# Mutations in a minibinder against a MafI family immunity protein

Our target is a MafI family immunity protein from Pseudoalteromonas.

Target sequence: MNYFEAVCTFAEFGIDRDNAIQVMLNNTVQVGAYTLSVTTFKAVLLRAIDDEIDVSDLELWATVLLQREEYDVGELEGCLYALSDPELMGGIDKVKLTRLVALLD

Starting binder: SREEVERRKGEAQRLIRLLRRKLSKAIRENDEASFPDIKSVLGVAFEIIAKVLTLNGVSESVIEYLSDISWGAKTDDDAEAAADELERVFDQQ

Modelled complex:
């Protein structure tokens, strides 16, 4: 997969996201290459609510989106921070994820 | 800056804890299929720690050692050993 495919694949929690991380680590960062939409963010959370994604995998996902300069996360920064540090919320579970999705409606 | 170093320290500590939780689960469940995910967490944790160590003036040879054990991890035991070394060096900061 190429660099731009890797950036999109990781943000969208796509198949082969482990390879996407390796591709991004081995390429020059393109600042702001990807803007994370509310629609994409909610879709990932809904997949976690539906057991298609392990809730524990949201921590790495949120951390990478916050720390890598490819990603413009805009108003989602606070939500991503909460996911990156689940102790701030007393643990992350499906009820809390459902509330986050509802707040973005 | 000092605020950036402290923020990255927090991120690194959380990722090491995440890595250890994933390792414990994989060992307990005898789940070899989770190793690519464990390796990804280890790689991101190393990258963040390396940035903190660089900002704190830690030698390139220490960072290269940590890079070698992190990138070279092929088993859960390797990943756990790498996590131990990352945490040991990081706690000295």
């Amino acid at each position: 997969m190429n660099y731009f495919e890797a950036v999109c694949t990781f943000a969208e929690f796509g198949i082969d996201r482990d390879n996407a991380i390796q591709v991004m680590l081995n390429n020059t960062v393109q600042v702001g290459a990807y803007t994370l939409s509310v629609t994409t963010f909610k879709a990932v959370l809904l997949r976690a609510i539906d057991d298609e994604i392990d809730v524990s995998d949201l921590e790495l996902w949120a951390t990478v989106l916050l720390q890598r300069e490819e990603y413009d996360v805009g108003e989602l920064e606070g939500c991503l921070y909460a996911l990156s540090d689940p102790e701030l919320m007393g643990g992350i579970d499906k009820v809390k994820l459902t509330r986050l999705v509802a707040l973005l409606d | 800056s000092r605020e950036e170093v402290e923020r990255r320290k927090g991120e690194a500590q959380r990722l090491i804890r995440l890595l250890r939780r994933k390792l414990s689960k994989a060992i307990r469940e005898n789940d070899e299929a989770s190793f690519p995910d464990i390796k990804s967490v280890l790689g991101v944790a190393f990258e963040i720690i390396a940035k903190v160590l660089t900002l704190n003036g830690v030698s390139e040879s220490v960072i290269e050692y940590l890079s070698d054990i992190s990138w070279g991890a092929k088993t859960d035991d390797d990943a756990e050993a790498a996590a131990d070394e990352l945490e040991r060096v990081f706690d000295q900061q």

Every structure and binding change we discuss is computed rather than measured.

## L18K/D37N

Let's begin with L18K/D37N. The binder's Leu18, on helix 1, rests against target Glu59 and Leu60. Its Asp37, on helix 2, forms a salt bridge with target Arg17 but also sits near the target's negatively charged Asp18 and Asp57.

This candidate is predicted to match the starting binder, which remains our working design. Lys18 hydrogen-bonds to the backbone of target Ser56, and Asn37 to target Asp18. Elsewhere in the binder, Arg17 gains a salt bridge to target Glu87, while Leu15 and Arg21 lose their contacts. The gains and losses may simply cancel.

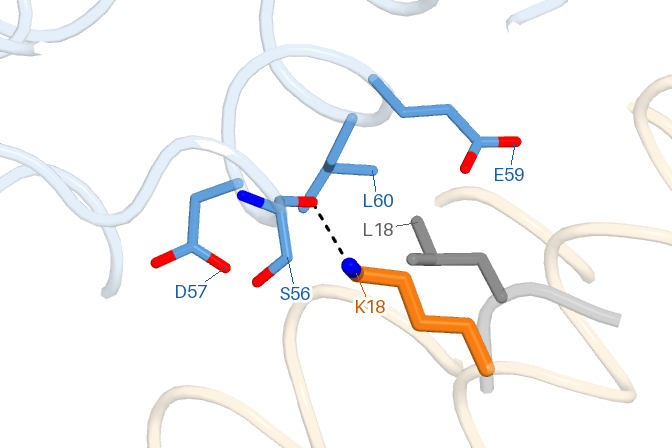
L18K near target Ser56, Glu59 and Leu60, with the old side chain gray, the new one orange and target residues blue. Throughout, dashed lines are the polar contacts of just the one model drawn; only those that persist from model to model count as bonds in the text.

## R14A

Now consider R14A. The binder's Arg14, on helix 1, lies against target Asp85, forms a salt bridge with it and hydrogen-bonds to the backbone of target Ser84.

In the prediction, R14A appears to compromise binding, so we keep arginine. No reliable bound arrangement emerges, but alanine has neither the reach nor the charge for those interactions, which probably explains the loss.

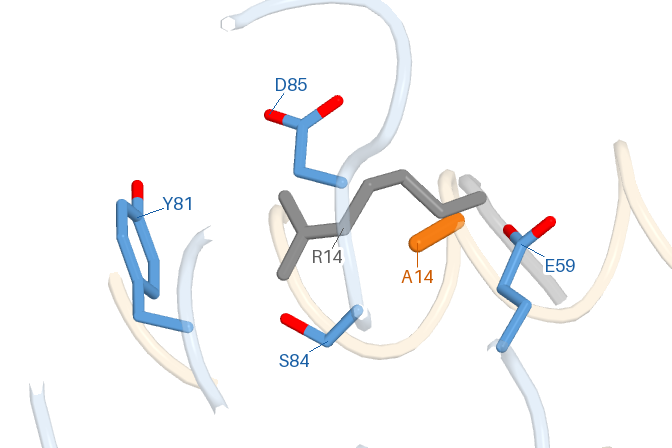
R14A overlaid on the working design's pose, with target Tyr81, Ser84 and Asp85.

## L18F/K51R

L18F/K51R puts an aromatic ring where binder Leu18 meets target Glu59 and Leu60. It also replaces Lys51 on helix 2, which just grazes target Gln67.

The modelled binding is likely far looser than the working design's, and we take neither mutation. The binder cannot be placed with confidence. I suspect the ring fits poorly, since lysine to arginine is a milder change, but the pair does not separate the two effects.

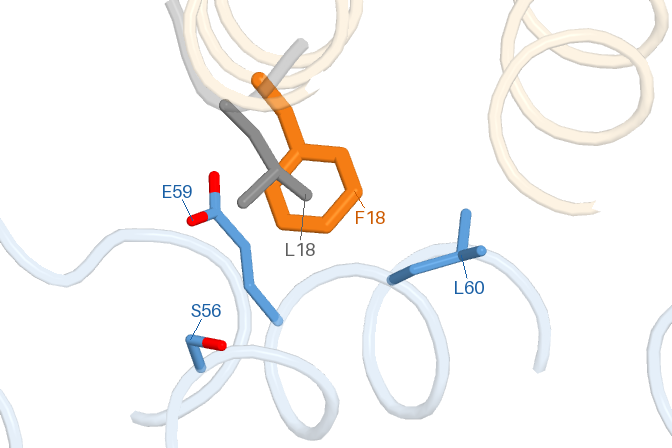
L18F beside target Ser56, Glu59 and Leu60.

## P36K

With P36K we replace a proline near the start of binder helix 2, where it leans on target Asp18.

Carrying P36K, the binder is expected to attach less firmly, so proline stays. You might imagine lysine pairing with that aspartate, but we have no trustworthy pose to inspect. Perhaps proline's rigid ring shapes the start of the helix in a way that flexible lysine cannot.

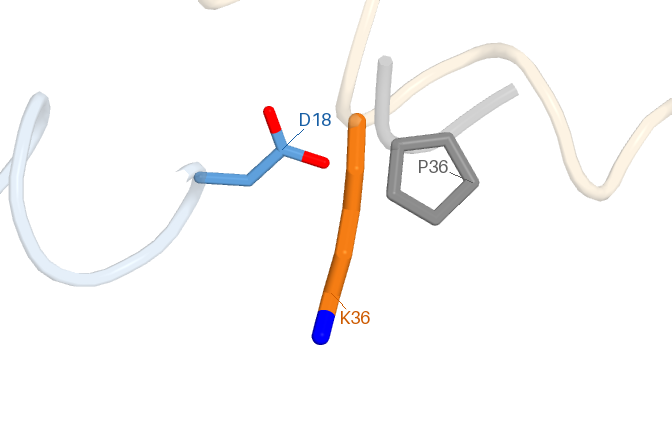
P36K beside target Asp18.

## D37S

D37S changes only binder Asp37, which pairs with target Arg17 while lying close to target Asp18 and Asp57.

The D37S variant is predicted to bind the target far better, and it becomes our working design. Ser37 makes only glancing contact with the two aspartates. The likely benefit, then, is relief from charge repulsion, apparently worth more than the lost salt bridge. Asparagine removes that charge too, so L18K may be masking a benefit in our first candidate.

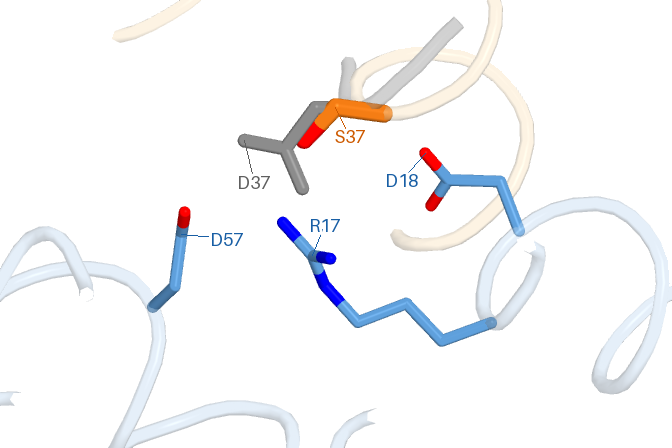
D37S among target Arg17, Asp18 and Asp57.

## L18D/K39Y

In L18D/K39Y, aspartate replaces the binder leucine that lies against target Glu59 and Leu60. Tyrosine replaces Lys39, a helix 2 residue that only brushes target Gln22.

The predicted outcome is a large loss of affinity, and the working design stands. Without a dependable pose, we have to reason from chemistry. Asp18 on the binder would remove a hydrophobic contact and bring a negative charge up to target Glu59, making it the likelier cause.

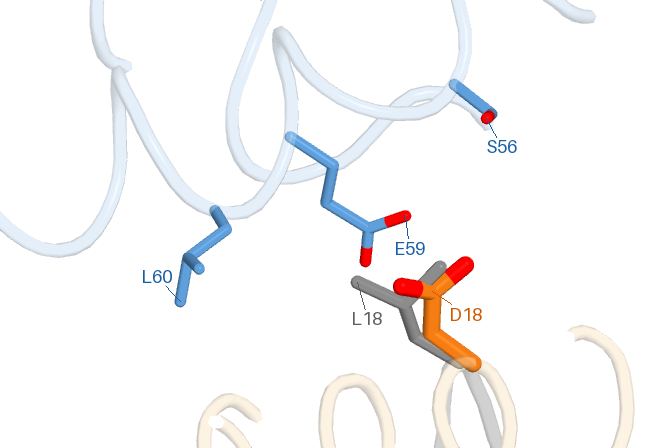
L18D overlaid on the working design's pose, with target Ser56, Glu59 and Leu60.

## V41Y/E47Y

V41Y/E47Y places two tyrosines on binder helix 2, where Val41 contacts target Leu60 and Glu47 contacts target Leu25.

This candidate is computed to underperform the working design, so we leave it. Tyr41 still meets Leu60 and adds hydrogen bonds to target Asp57 and the backbone of target Ser56. Tyr47 lies against target Leu25 and Arg68. But binder Arg21 loses its salt bridge to target Glu59, and binder Ser40 comes away from target Ile21. Making room for the rings may disturb more than the new contacts repay.

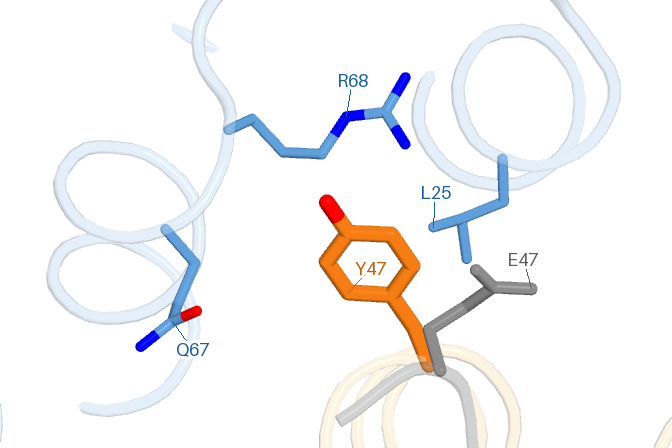
E47Y with target Leu25, Gln67 and Arg68.

## E11V

Back on helix 1, E11V replaces binder Glu11, which has no consistent contact with the target.

In the model, E11V appears to boost binding, and we carry it forward alongside D37S. Val11 now settles against target Gln67. Even a polar residue like glutamine offers a carbon stem to pack against, and shedding a negative charge may also help with this acidic target.

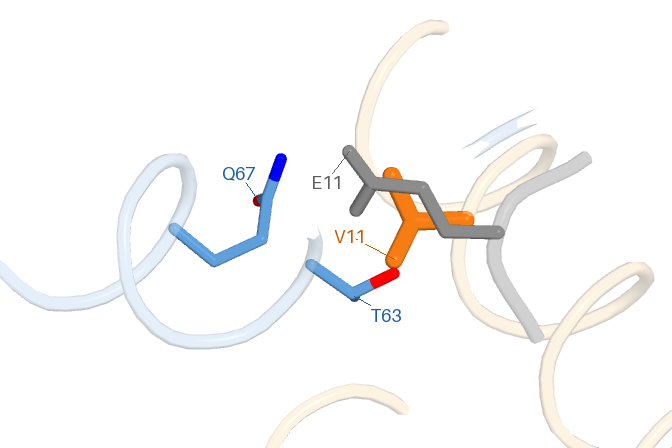
E11V near target Thr63 and Gln67.

## K39Y/I48A

K39Y/I48A enlarges one helix 2 side chain and shrinks another. Binder Lys39 scarcely reaches target Gln22, while binder Ile48 rests on target Gln67.

Predicted binding is likely on par with the working design, which we keep. Tyr39 makes fuller contact with Gln22, and Ala48 loses touch with the target. These effects may offset each other, or both may be small. Tyrosine's being tolerated here also points toward L18D as the trouble in the earlier pair.

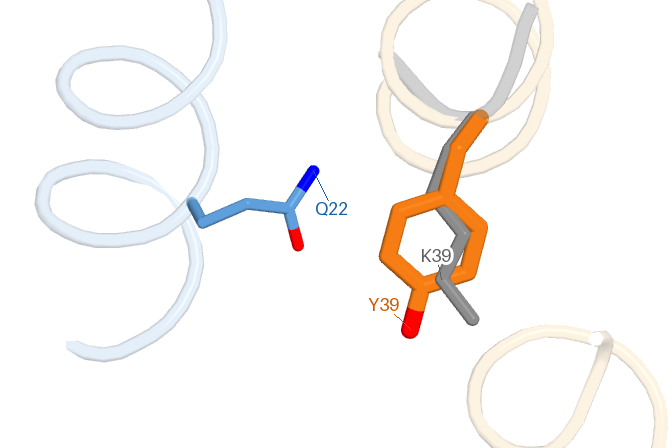
K39Y beside target Gln22.

## V11Y

What about a ring at binder position 11? V11Y replaces the valine that sits against target Gln67.

Carrying V11Y, the binder is expected to attach with about equal firmness, and valine stays. Tyr11 spreads across target Thr63, Leu66 and Gln67, but binder Leu18 loses contact with target Leu60. Broader packing in one place seems to be paid for in another.

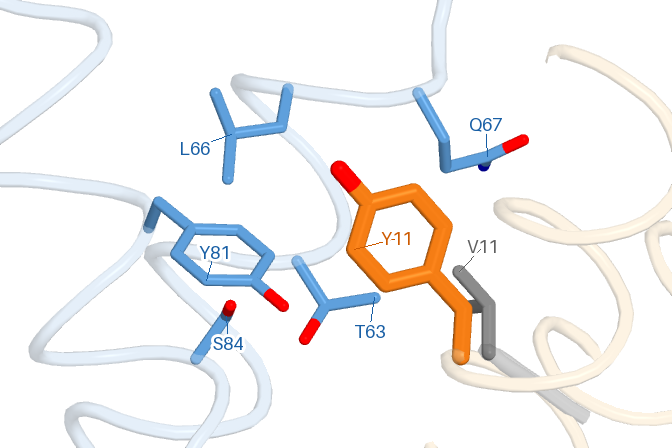
V11Y with target Thr63, Leu66 and Gln67.

## V41F

V41F returns to binder Val41, the helix 2 contact with target Leu60, this time as a single mutation.

The V41F variant is predicted to bind far worse, so we retain valine. Phe41 still touches Leu60, and binder Ser40 gains a hydrogen bond to the backbone of target Asp18. However, binder Pro36 parts from Asp18, and binder Val44 from Leu60. Together with the tyrosine candidate, this suggests that a ring here keeps helix 2 from seating properly.

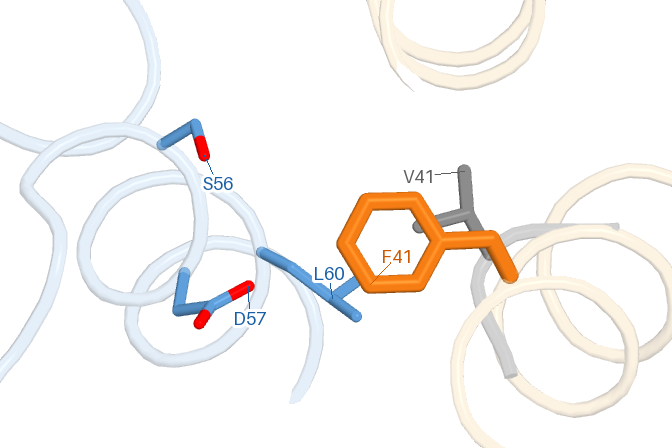
V41F near target Ser56, Asp57 and Leu60.

## S40V

Next door, S40V replaces binder Ser40, which hydrogen-bonds to target Asp18 and nestles against target Ile21.

The prediction is a large drop in affinity, and serine stays. Val40 contacts target Asp18, Ile21 and Leu60, and binder Lys22 and Ser37 gain hydrogen bonds. But serine's hydrogen bond is gone, as are the links from binder Arg14 to target Ser84, binder Glu47 to target Arg68, and binder Trp71 to target Asn26. Swapping a small polar group for branched hydrocarbon plausibly shifts the whole interface.

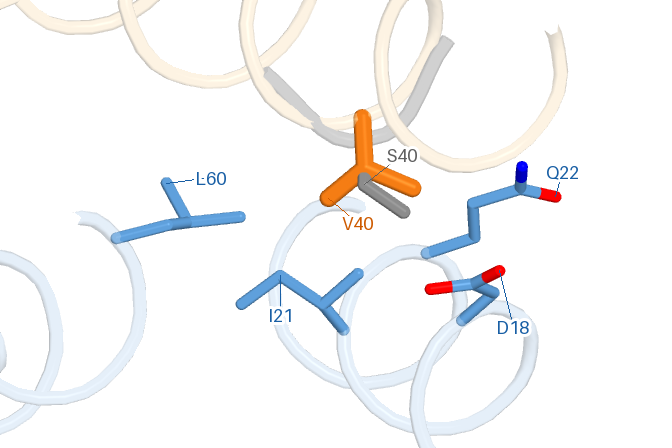
S40V among target Asp18, Ile21, Gln22 and Leu60.

## F46E

F46E changes binder Phe46, a helix 2 residue with no lasting contact with the target.

This candidate is predicted to fall far short of the working design, and we set it aside. There is no convincing pose, and interface contacts do not explain the result. Phe46 may support the binder's own hydrophobic core, where a charged glutamate would be costly.

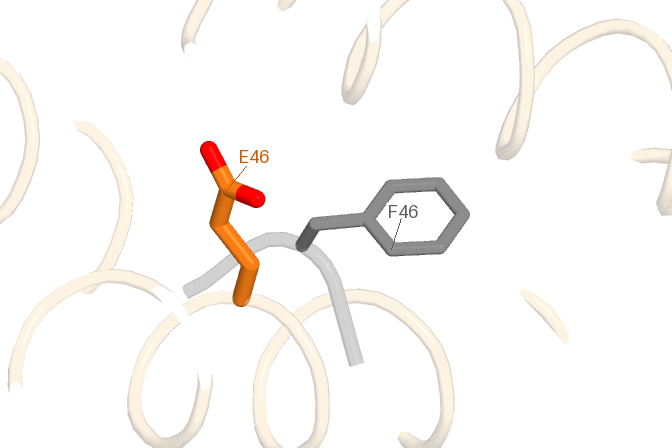
F46E overlaid on the working design's pose, with no target residue close enough to draw.

## R21H

R21H shortens binder Arg21, which reaches from helix 1 to form a salt bridge with target Glu59.

For predicted binding, R21H appears to be neutral, so the working design is unchanged. His21 finds no steady partner on the target. That suggests this salt bridge contributes little, in contrast to the several interactions of binder Arg14.

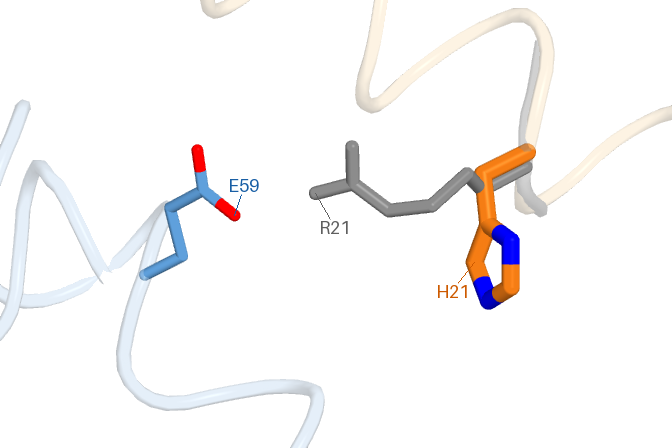
R21H beside target Glu59.

## V11L

V11L adds a single carbon to the binder's Val11, the helix 1 residue touching target Gln67.

The computed binding is likely looser than the working design's, so we keep valine. Leu11 still meets Gln67, so the contacts offer no explanation. Nor does size alone, since the larger tyrosine is tolerated. The exact shape may matter.

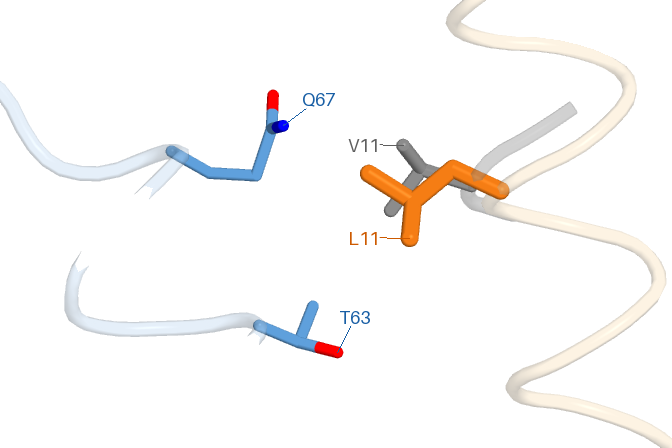
V11L near target Thr63 and Gln67.

## R8L/W71F

R8L/W71F changes two binder helices. Arg8, on helix 1, skims target Gln67, while Trp71, on helix 3, covers target Gln22, Leu25 and Asn26.

Carrying R8L/W71F, the binder is predicted to attach more firmly, and we adopt both mutations. Leu8 still only skims Gln67, and Phe71 keeps just the Leu25 contact. A smaller ring may suit that hydrophobic spot, or leucine may steady helix 1. The contacts do not explain the gain, and we cannot credit either mutation alone.

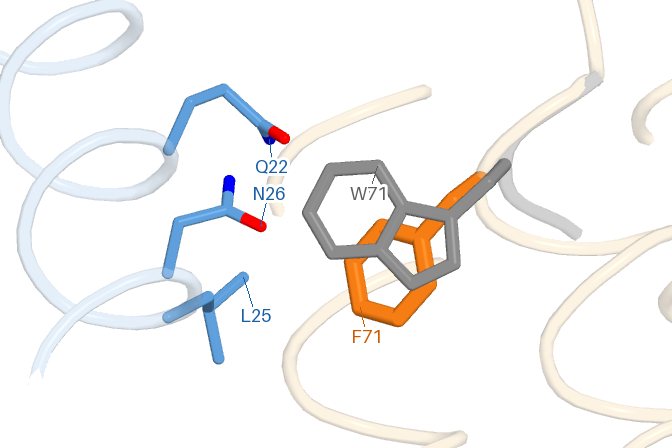
W71F with target Gln22, Leu25 and Asn26.

## What this target wants from a binder

Our best design carries R8L/E11V/D37S/W71F. It is predicted to bind far better than the starting binder, with a confidently modelled interface.

Final sequence: SREEVERLKGVAQRLIRLLRRKLSKAIRENDEASFPSIKSVLGVAFEIIAKVLTLNGVSESVIEYLSDISFGAKTDDDAEAAADELERVFDQQ

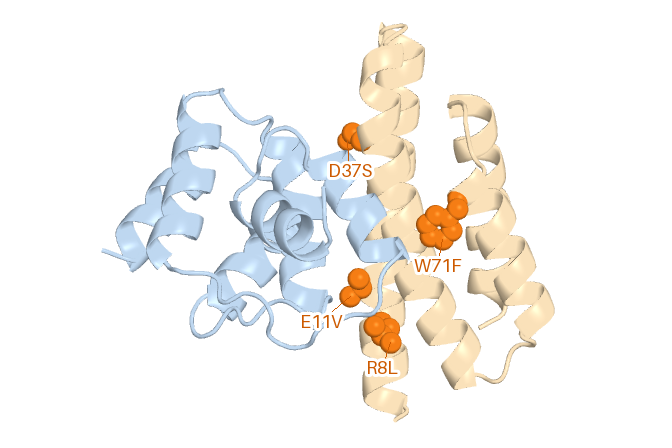
The whole final complex, with the target pale blue, the binder pale orange and the side chains of R8L/E11V/D37S/W71F as orange spheres.

So what should you take away? The predictions favor a center of aliphatic side chains. Binder Leu18, Val41 and Val44 gather around target Leu60, binder Leu15 meets target Thr63, and binder Val11 and Ile48 meet target Gln67. At position 11, valine and tyrosine both fare better than leucine. Binder Phe71, against target Leu25, is favored in combination with Leu8.

Around that center, the predictions favor polar residues suited to an acidic surface: binder Arg14 for target Ser84 and Asp85, a small hydrogen-bond donor at binder position 40 for target Asp18, and uncharged serine at binder position 37. The salt bridge from binder Arg21 looks dispensable.

They disfavor negative charge at binder position 37 and probably 18, aromatic rings at 41 and probably 18, and valine at 40. They also favor keeping the binder's Pro36 and Phe46, which may hold it in shape. Above all, added contacts do not guarantee better predicted binding, so check what each new side chain costs its neighbors.